The binder covers a helical surface of a DIP1984 family protein from an uncultured Veillonella species, where exposed nonpolar side chains lie among polar and charged ones. Structures and changes in binding all come from computation, with nothing measured at the bench.

Target sequence: MKLAEAIMERSTLMGIVNNLHDRIERNLQIQEGEIPQEDPQILIKVKHQKSEELLQLITNIQRINASNYVLDDKDRATGETLQAALVRRDYLFRLSSAYSEYARYSVPNVRGRQSEIKVLPVLEASSLQKEADKYAKAARELDRMIQKTNWYVEYSEL

Starting binder, a 90-residue minibinder: SDDEEEEEELKEEMEELIEDLRELRAQLKMVQKLYAKTSDSNGLTKKIYKAEIARLELRIKVTVNELRSIGSKSPSLAEEIEEKIKEILQ

The predicted pose of the binder on its target:
Amino acid sequence: MKLAEAIMERSTLMGIVNNLHDRIERNLQIQEGEIPQEDPQILIKVKHQKSEELLQLITNIQRINASNYVLDDKDRATGETLQAALVRRDYLFRLSSAYSEYARYSVPNVRGRQSEIKVLPVLEASSLQKEADKYAKAARELDRMIQKTNWYVEYSEL
Amino acid sequence: SDDEEEEEELKEEMEELIEDLRELRAQLKMVQKLYAKTSDSNGLTKKIYKAEIARLELRIKVTVNELRSIGSKSPSLAEEIEEKIKEILQ
Repeated sequence: MKLAEAIMERSTLMGIVNNLHDRIERNLQIQEGEIPQEDPQILIKVKHQKSEELLQLITNIQRINASNYVLDDKDRATGETLQAALVRRDYLFRLSSAYSEYARYSVPNVRGRQSEIKVLPVLEASSLQKEADKYAKAARELDRMIQKTNWYVEYSEL
Repeated sequence: SDDEEEEEELKEEMEELIEDLRELRAQLKMVQKLYAKTSDSNGLTKKIYKAEIARLELRIKVTVNELRSIGSKSPSLAEEIEEKIKEILQ
């Protein structure tokens, strides 16, 4: 199984655990004269089993992310682990967002200006937005390499 | 001409970002639905969904900023960009 498939299985198991929780709740109380559609004691046991599988899957994905390198466009190891790349990708998105905000605050407010006092930008909005776009592009490129790498890395349990 | 080539490159980038925005919005809706269905007693699962929502919201914000940056470079695309953003994020 590929790491990408394990990540998808993690999402599936999260959904299964939620579904089992909802089914348990629906079967813990009944109206007088009715019987529960499903045995809640059995559902609780199954939910526990699936929750343990999910915990193991989360733990193993984290271990694999820490021990495998991101591959570049030519399938060469970059020397950065998947774990580090995930953190840096999120950082690059946040950095892009911050520079776009700096650019928005660097546009002079012309509404209601007094002729004797001017509000001037300290930095150019266009230059700040150019930095934001650079970081956004870098984040998307890194994300693309991460997604590609997830299809090359084998998922294995300890 | 160079101007026509630059405008076509911006339009291609715009179209890619619009597709990305649609995918991110769809993923956000799905994870928000899963989060809403997750009981507080499933704390680990709920925290994972909440973190994923925050990541998707950030990526959506950045994608919108990039689209608007294209619109400032090419006024001919700006109206379409704002219409698509509004349509997708409604």

The binder's second helix runs past target Met14 and Ile58, across Phe93 and on to Asp133 and Arg140. The loop before that helix meets target Asn18, His21 and Lys47. Every substitution is in the binder, and each mutant is built from the incumbent, the best design so far, which is initially the starting one.

The first mutant is p.Leu34Phe/p.Ser39Ile. Binder Leu34, in the first helix, grazes target Asn18, while Ser39, in the loop, rests on target His21 and hydrogen-bonds to it. Once these substitutions are in, predicted affinity is lower. Phe34 gains a backbone hydrogen bond to target Asn18, and Ile39 keeps only the packing. Binder Asn42 and Asn65 also lose hydrogen bonds to target Lys47 and Arg104, which may explain the decline.

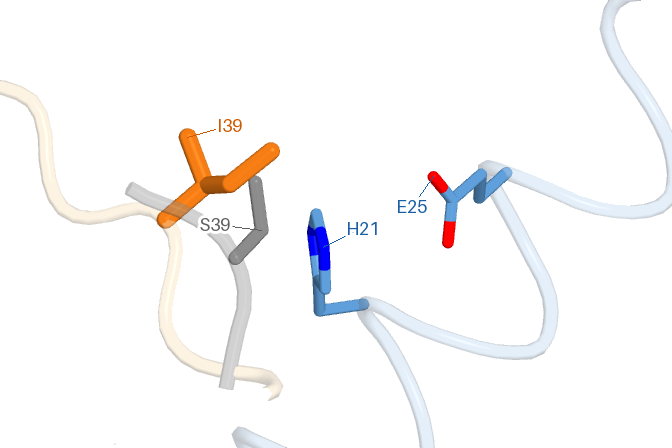
p.Ser39Ile beside target His21 and Glu25, with the old side chain gray, the new one orange and target residues blue. Only one of the repeated predictions is pictured each time, with dashes for its possible hydrogen bonds; the text goes by what most predictions agree on, which may be fewer bonds.

In p.Glu13Arg/p.Leu17Ala/p.Leu58Met/p.Asn65Leu, the first two sites only brush target Arg140. On the second helix, Leu58 lies against target Phe93 and Arg94, and Asn65 sits on target Ser100 and hydrogen-bonds to Arg104. This mutant is predicted to be much the weaker binder. It has no reliable placement, so new contacts cannot be read. Leucine at 65 cannot make the amide's hydrogen bond, one possible cause among several.

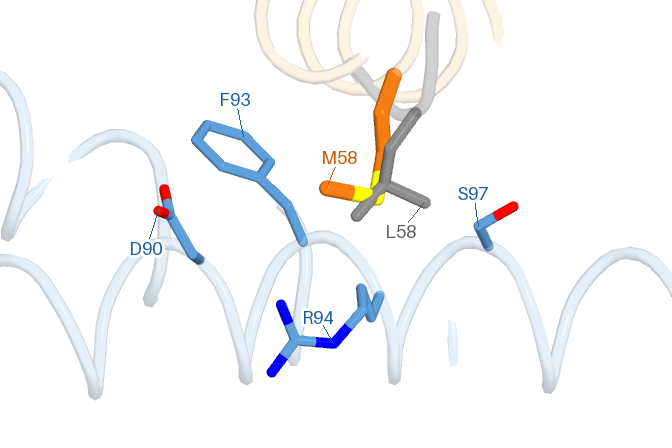
p.Leu58Met with target Asp90, Phe93, Arg94 and Ser97.

p.Ser39Asp/p.Asn65Lys puts charges in place of the neutral partners of target His21 and of target Ser100 and Arg104. Against the incumbent, it is expected to bind far more weakly, and its position is uncertain. Lysine would bring positive charge near target Arg104, though the aspartate may contribute too.

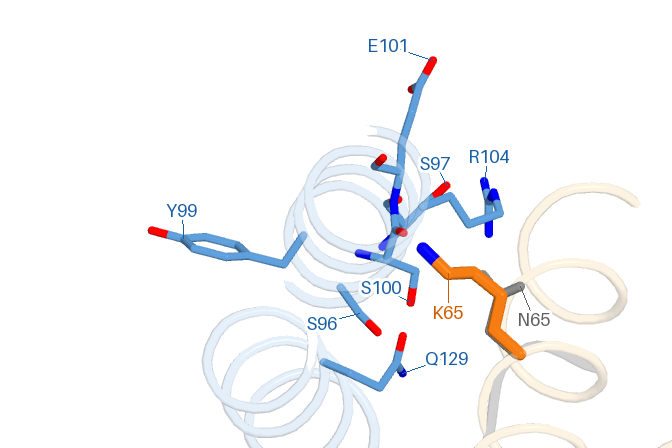
p.Asn65Lys overlaid on the incumbent's pose, near target Ser100, Glu101 and Arg104.

p.Leu17Tyr/p.Leu58Arg replaces the leucine at the edge of target Arg140 and the one against target Phe93 and Arg94. With both in place, computed affinity falls steeply and no dependable complex emerges. Arginine at 58 would plausibly trade nonpolar packing for repulsion from target Arg94.

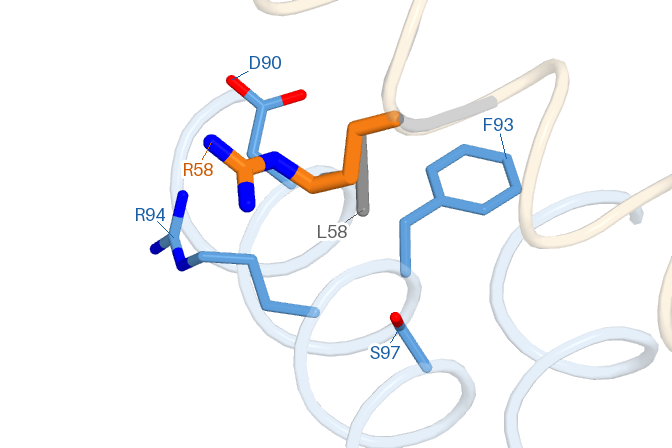
p.Leu58Arg overlaid on the incumbent's pose, among target Asp90, Phe93 and Arg94.

p.Thr38Leu/p.Asn65Trp alters the loop threonine that touches and hydrogen-bonds to target Asn18, along with the asparagine at target Ser100 and Arg104. The mutant is modelled as a far weaker binder, with its docking unresolved. Leucine lacks the hydroxyl, and tryptophan may be too bulky for a site that a small amide occupies.

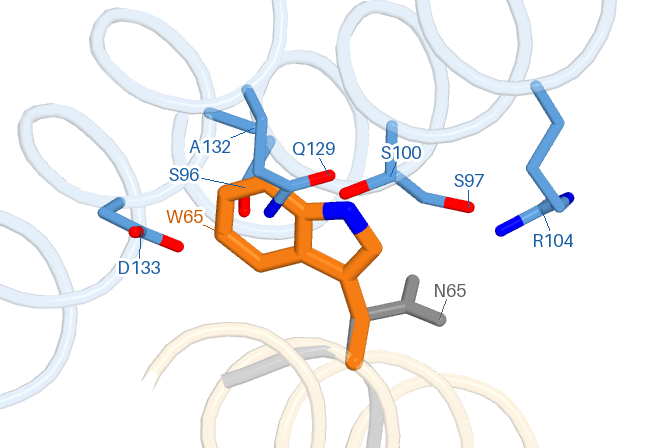
p.Asn65Trp overlaid on the incumbent's pose, near target Ser100, Arg104 and Gln129.

Next is p.Ser39Tyr/p.Ile48Tyr/p.Tyr49Ile/p.Arg59Trp. Binder Ser39 meets target His21, Ile48 touches target Met14 and Ile58, and Tyr49 touches target Met14 and hydrogen-bonds to Asn18. Binder Arg59 lies on target Phe93 and forms a salt bridge with Asp143. Beside the incumbent, predicted binding is much weaker, with no trustworthy arrangement. Losing the salt bridge could matter, as could crowding from the new rings.

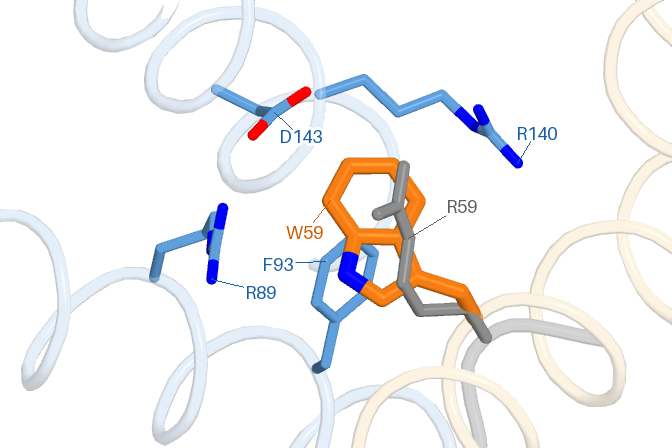
p.Arg59Trp with target Arg89, Phe93, Arg140 and Asp143.

p.Leu58Lys/p.Glu66Arg changes the leucine on target Phe93 and Arg94, and the glutamate that touches target Ala136 and pairs with Arg140. Once they are in, expected affinity is far lower and the binder's placement is in doubt. Both substitutions would set a positive charge beside a target arginine, so repulsion is a reasonable inference.

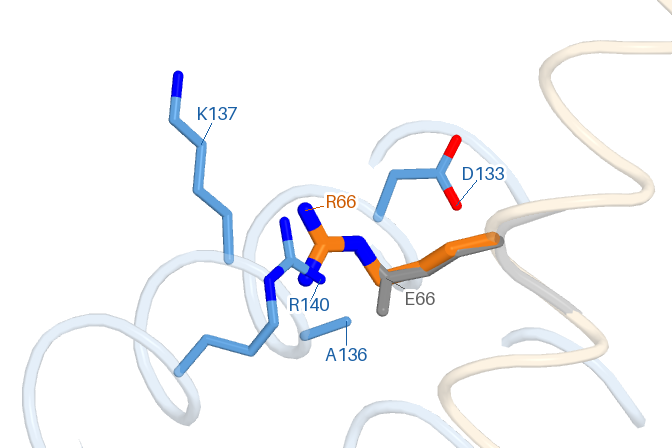
p.Glu66Arg overlaid on the incumbent's pose, facing target Asp133, Ala136, Lys137 and Arg140.

p.Ser39Pro changes only the loop serine that hydrogen-bonds to target His21. This mutant is predicted to be the stronger binder and becomes the incumbent. Proline still rests against the histidine without that bond, so the hydroxyl appears dispensable. Its ring restricts the backbone and may steady the loop.

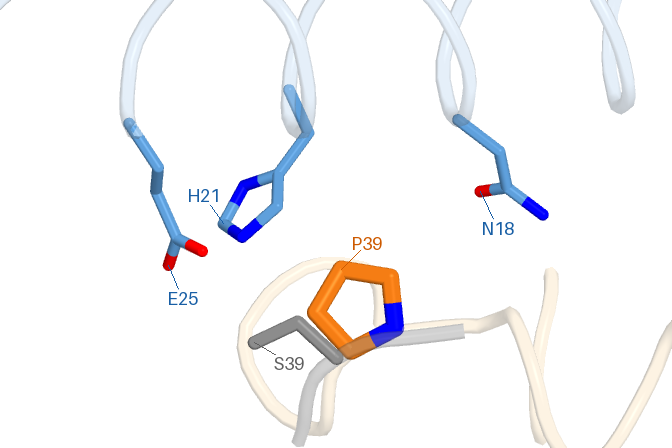
p.Ser39Pro beside target Asn18, His21 and Glu25.

p.Glu13Arg/p.Pro39His/p.Asn42Glu/p.Leu44Tyr follows. In the incumbent, Glu13 pairs with target Lys137, Pro39 touches target His21, Asn42 hydrogen-bonds to target Asn18 and Lys47, and Leu44 contacts target Leu55 and Ile58. Mutant and incumbent are computed to bind about equally, so the incumbent stays. His39 hydrogen-bonds to target His21 and, through backbone, Asn18. Glu42 forms a salt bridge with target Lys47, and Tyr44 keeps target Ile58 while bonding to Gln62. However, Arg13 now sits near the like-charged target Arg140, and binder Thr38 and Ile48 lose their respective holds on target Asn18 and Ile58. Gains and losses may cancel.

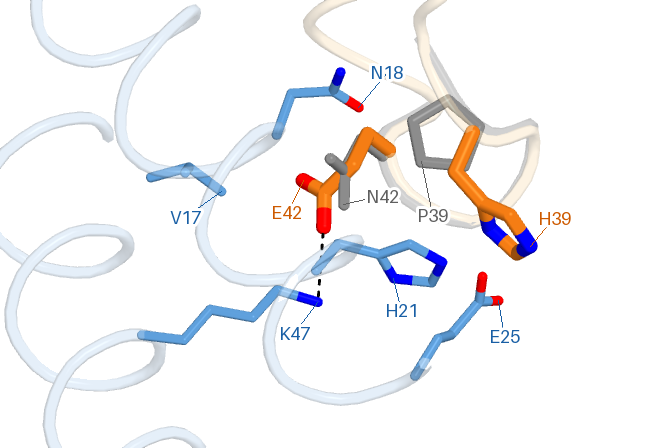
p.Pro39His/p.Asn42Glu with target Asn18, His21 and Lys47.

p.Leu58Phe/p.Asn65His places rings where leucine meets target Phe93 and Arg94 and where asparagine now hydrogen-bonds to both target Ser100 and Arg104. With this pair, predicted affinity drops sharply and the complex is poorly defined. Phenylalanine stays nonpolar and histidine can still hydrogen-bond, which suggests that shape matters at one or both sites.

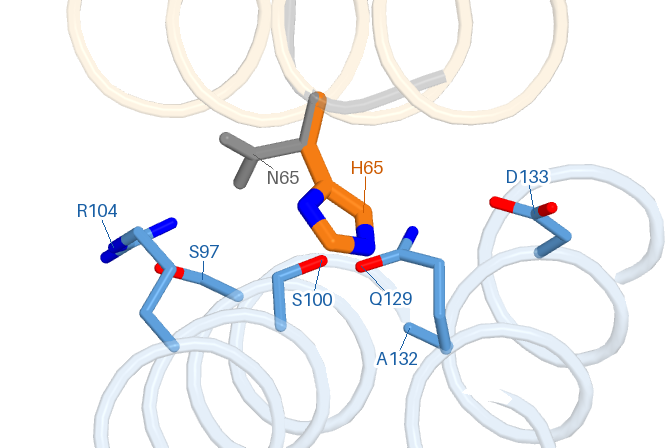
p.Asn65His overlaid on the incumbent's pose, near target Ser100, Arg104 and Gln129.

In p.Pro39Asn/p.Arg55Asp/p.Leu58Phe/p.Ser69Gln, the outgoing proline touches target His21, the arginine touches target Asp90 near Arg89, and the leucine meets target Phe93 and Arg94. The serine lies on target Gln129 and hydrogen-bonds to Asp133. The mutant is expected to be much the weaker binder, and it cannot be placed with confidence. Phe58 is again a suspect, and Asp55 could be repelled by target Asp90.

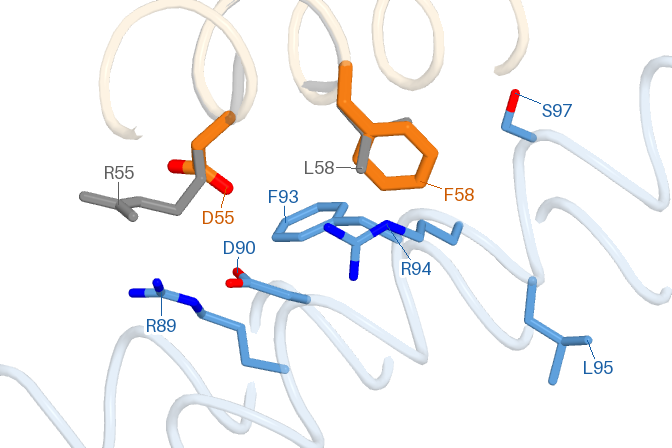
p.Arg55Asp/p.Leu58Phe overlaid on the incumbent's pose, with target Arg89, Asp90, Phe93 and Arg94.

p.Glu13Tyr/p.Tyr49Phe/p.Arg59Tyr/p.Glu66Tyr alters the tyrosine on target Met14 and the salt-bridge partners of target Lys137, Asp143 and Arg140. Relative to the incumbent, modelled binding is far weaker, with no settled orientation. Tyrosine can offer packing but no complementary charge, so the missing ion pairs are a likely cause.

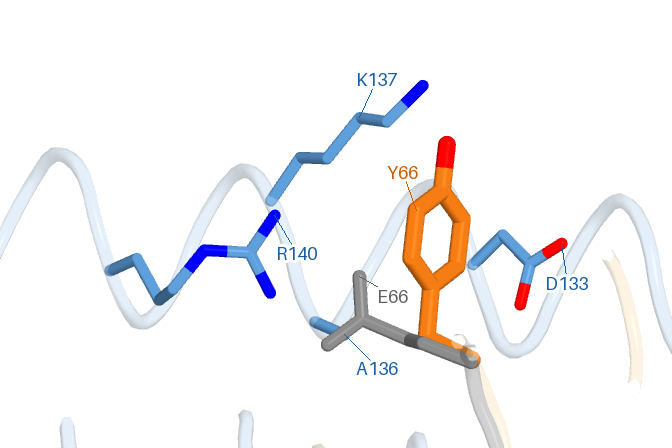
p.Glu66Tyr overlaid on the incumbent's pose, facing target Asp133, Ala136, Lys137 and Arg140.

p.Ile48Gln/p.Ala54Asp replaces the isoleucine against target Met14 and Ile58, and a second-helix alanine with no persistent target contact. Once both are in, predicted affinity is higher, and this mutant becomes the incumbent. Gln48 keeps the same partners, presumably through the nonpolar part of its side chain. Asp54 makes no lasting contact either, and binder Arg55 no longer rests on target Asp90. The contacts do not explain the gain.

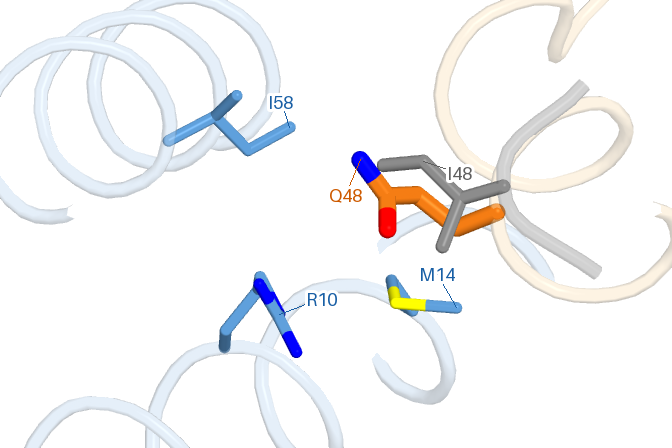
p.Ile48Gln with target Arg10, Met14 and Ile58.

p.Asn42Glu/p.Tyr49His/p.Leu58Phe/p.Arg59Leu changes the asparagine bonded to target Asn18 and Lys47, the tyrosine on target Met14, and both residues flanking target Phe93, which also reach Arg94 and Asp143. It is computed to be a much weaker binder, with no credible docked position. Glu42 was tolerated earlier, so suspicion falls more on the others, especially the disturbed packing around target Phe93 and the removed salt bridge.

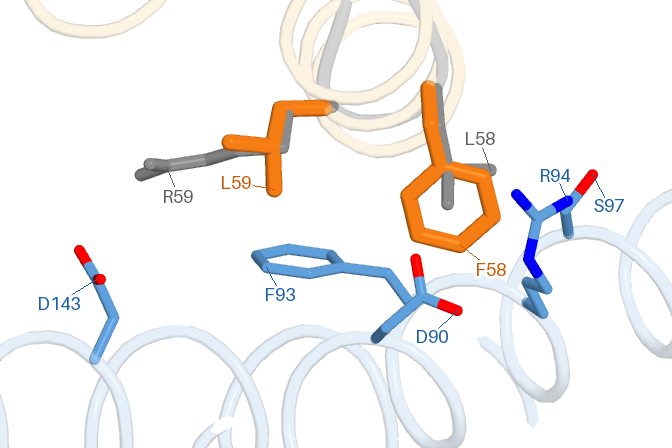
p.Leu58Phe/p.Arg59Leu overlaid on the incumbent's pose, with target Phe93, Arg94 and Asp143.

In p.Glu7Leu/p.Leu34Met/p.Pro39Val/p.Asn42Asp, binder Glu7 has no regular target contact, Leu34 skims target Asn18, Pro39 touches target His21, and Asn42 bonds to target Asn18 and Lys47. Against the incumbent, this mutant is predicted to bind more tightly, and it takes over. Asp42 forms a salt bridge with target Lys47, Met34 makes a backbone hydrogen bond to target Asn18, and Val39 keeps the histidine contact. Leu7 stays clear of the target, and binder Thr38 loses its packing against target Asn18 but keeps its hydrogen bond. The new ion pair may help, though Glu42 made one without a net gain, and no single substitution can be credited.

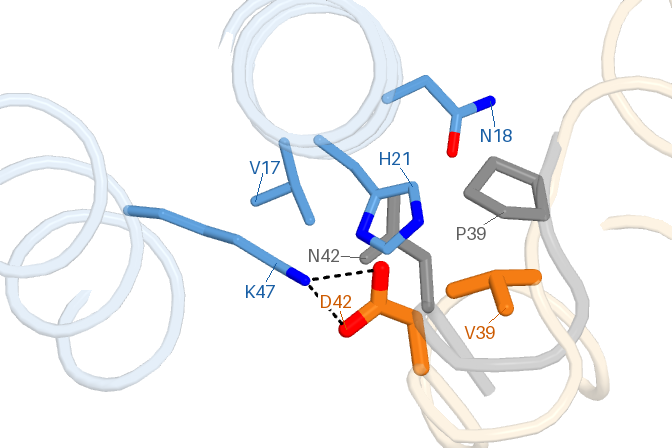
p.Pro39Val/p.Asn42Asp with target Val17, Asn18, His21 and Lys47.

p.Met34Asn replaces only the methionine that makes a backbone hydrogen bond to target Asn18. With asparagine there, expected affinity is lower. The bond survives, so the contacts leave the loss unexplained. Methionine may better support the first helix, as it generally favors helices more than asparagine does.

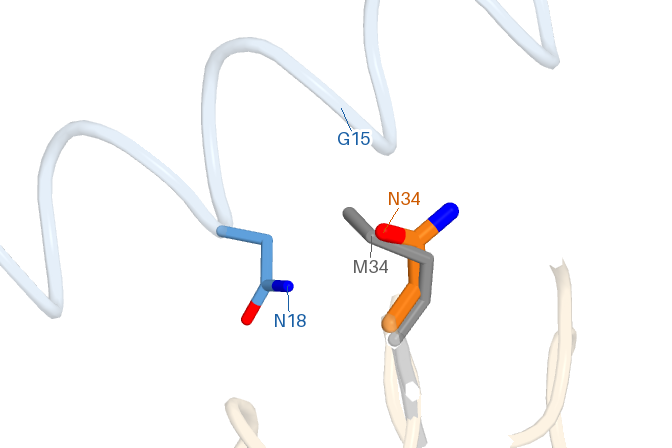
p.Met34Asn beside target Gly15 and Asn18.

p.Thr45Gly/p.Lys61Leu/p.Glu66Tyr/p.Ser69Ile acts along the second helix. Thr45 touches target Met14, Lys61 hydrogen-bonds to target Ser97, Glu66 meets target Ala136 and Arg140, and Ser69 meets target Gln129 and Asp133. The mutant is predicted to be by far the weaker binder, and its placement is unreliable. Glycine may loosen the helix, while the other substitutions remove groups that bond to the target.

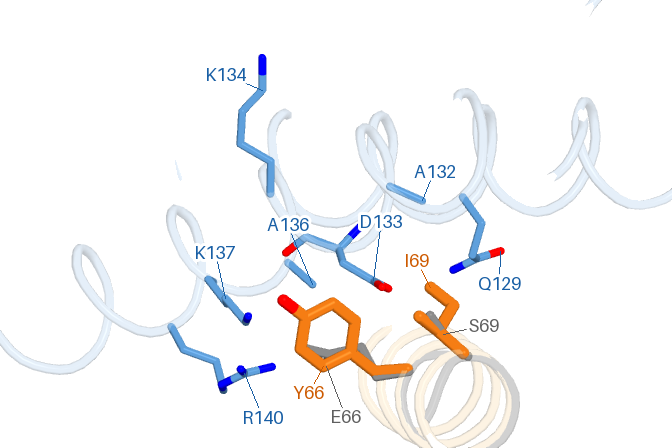
p.Glu66Tyr/p.Ser69Ile overlaid on the incumbent's pose, with target Gln129, Asp133, Ala136 and Arg140.

The best design overall carries p.Glu7Leu/p.Leu34Met/p.Ser39Val/p.Asn42Asp/p.Ile48Gln/p.Ala54Asp. It has a confidently modelled interface and is predicted to bind far better than the start.

Final binder: SDDEEELEELKEEMEELIEDLRELRAQLKMVQKMYAKTVDSDGLTKKQYKAEIDRLELRIKVTVNELRSIGSKSPSLAEEIEEKIKEILQ

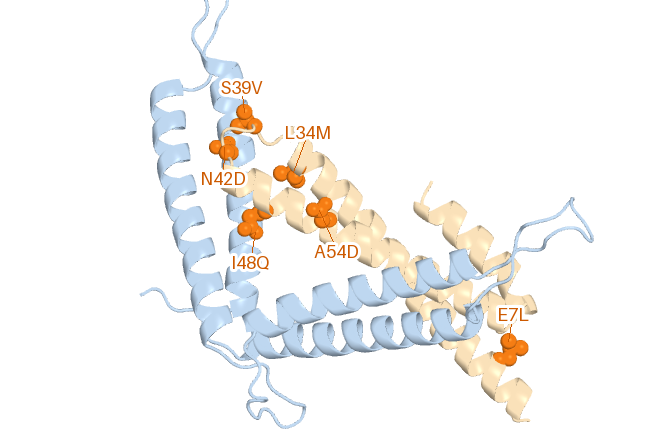
The whole final complex, with the target pale blue, the binder pale orange and side chains that differ from the start as orange spheres.

For this target, the predictions favor preserving the middle of the binder's second helix. That means leucine at 58 against target Phe93 and Arg94, arginine at 59 reaching target Asp143, a small amide at 65 by target Ser100, and glutamate at 66 opposite target Arg140. Every mutant with a large predicted loss changes at least one of these, although none is tested alone. Binder Val62, nestled among target Phe93, Ser96, Ser97 and Ala136, and Lys73, paired with target Asp133, are never varied. The favored design also keeps a small hydroxyl side chain at 69 for target Asp133.

The loop and its neighbors allow more change. There the predictions favor a compact nonpolar residue, proline or valine, at 39 against target His21, and methionine over asparagine at 34. They accommodate an acid at 42 facing target Lys47 and glutamine at 48 over target Met14. They disfavor combinations that put aromatic bulk in the middle of the second helix, remove its salt bridges, or bring positive charge up to target Arg94, Arg104 or Arg140.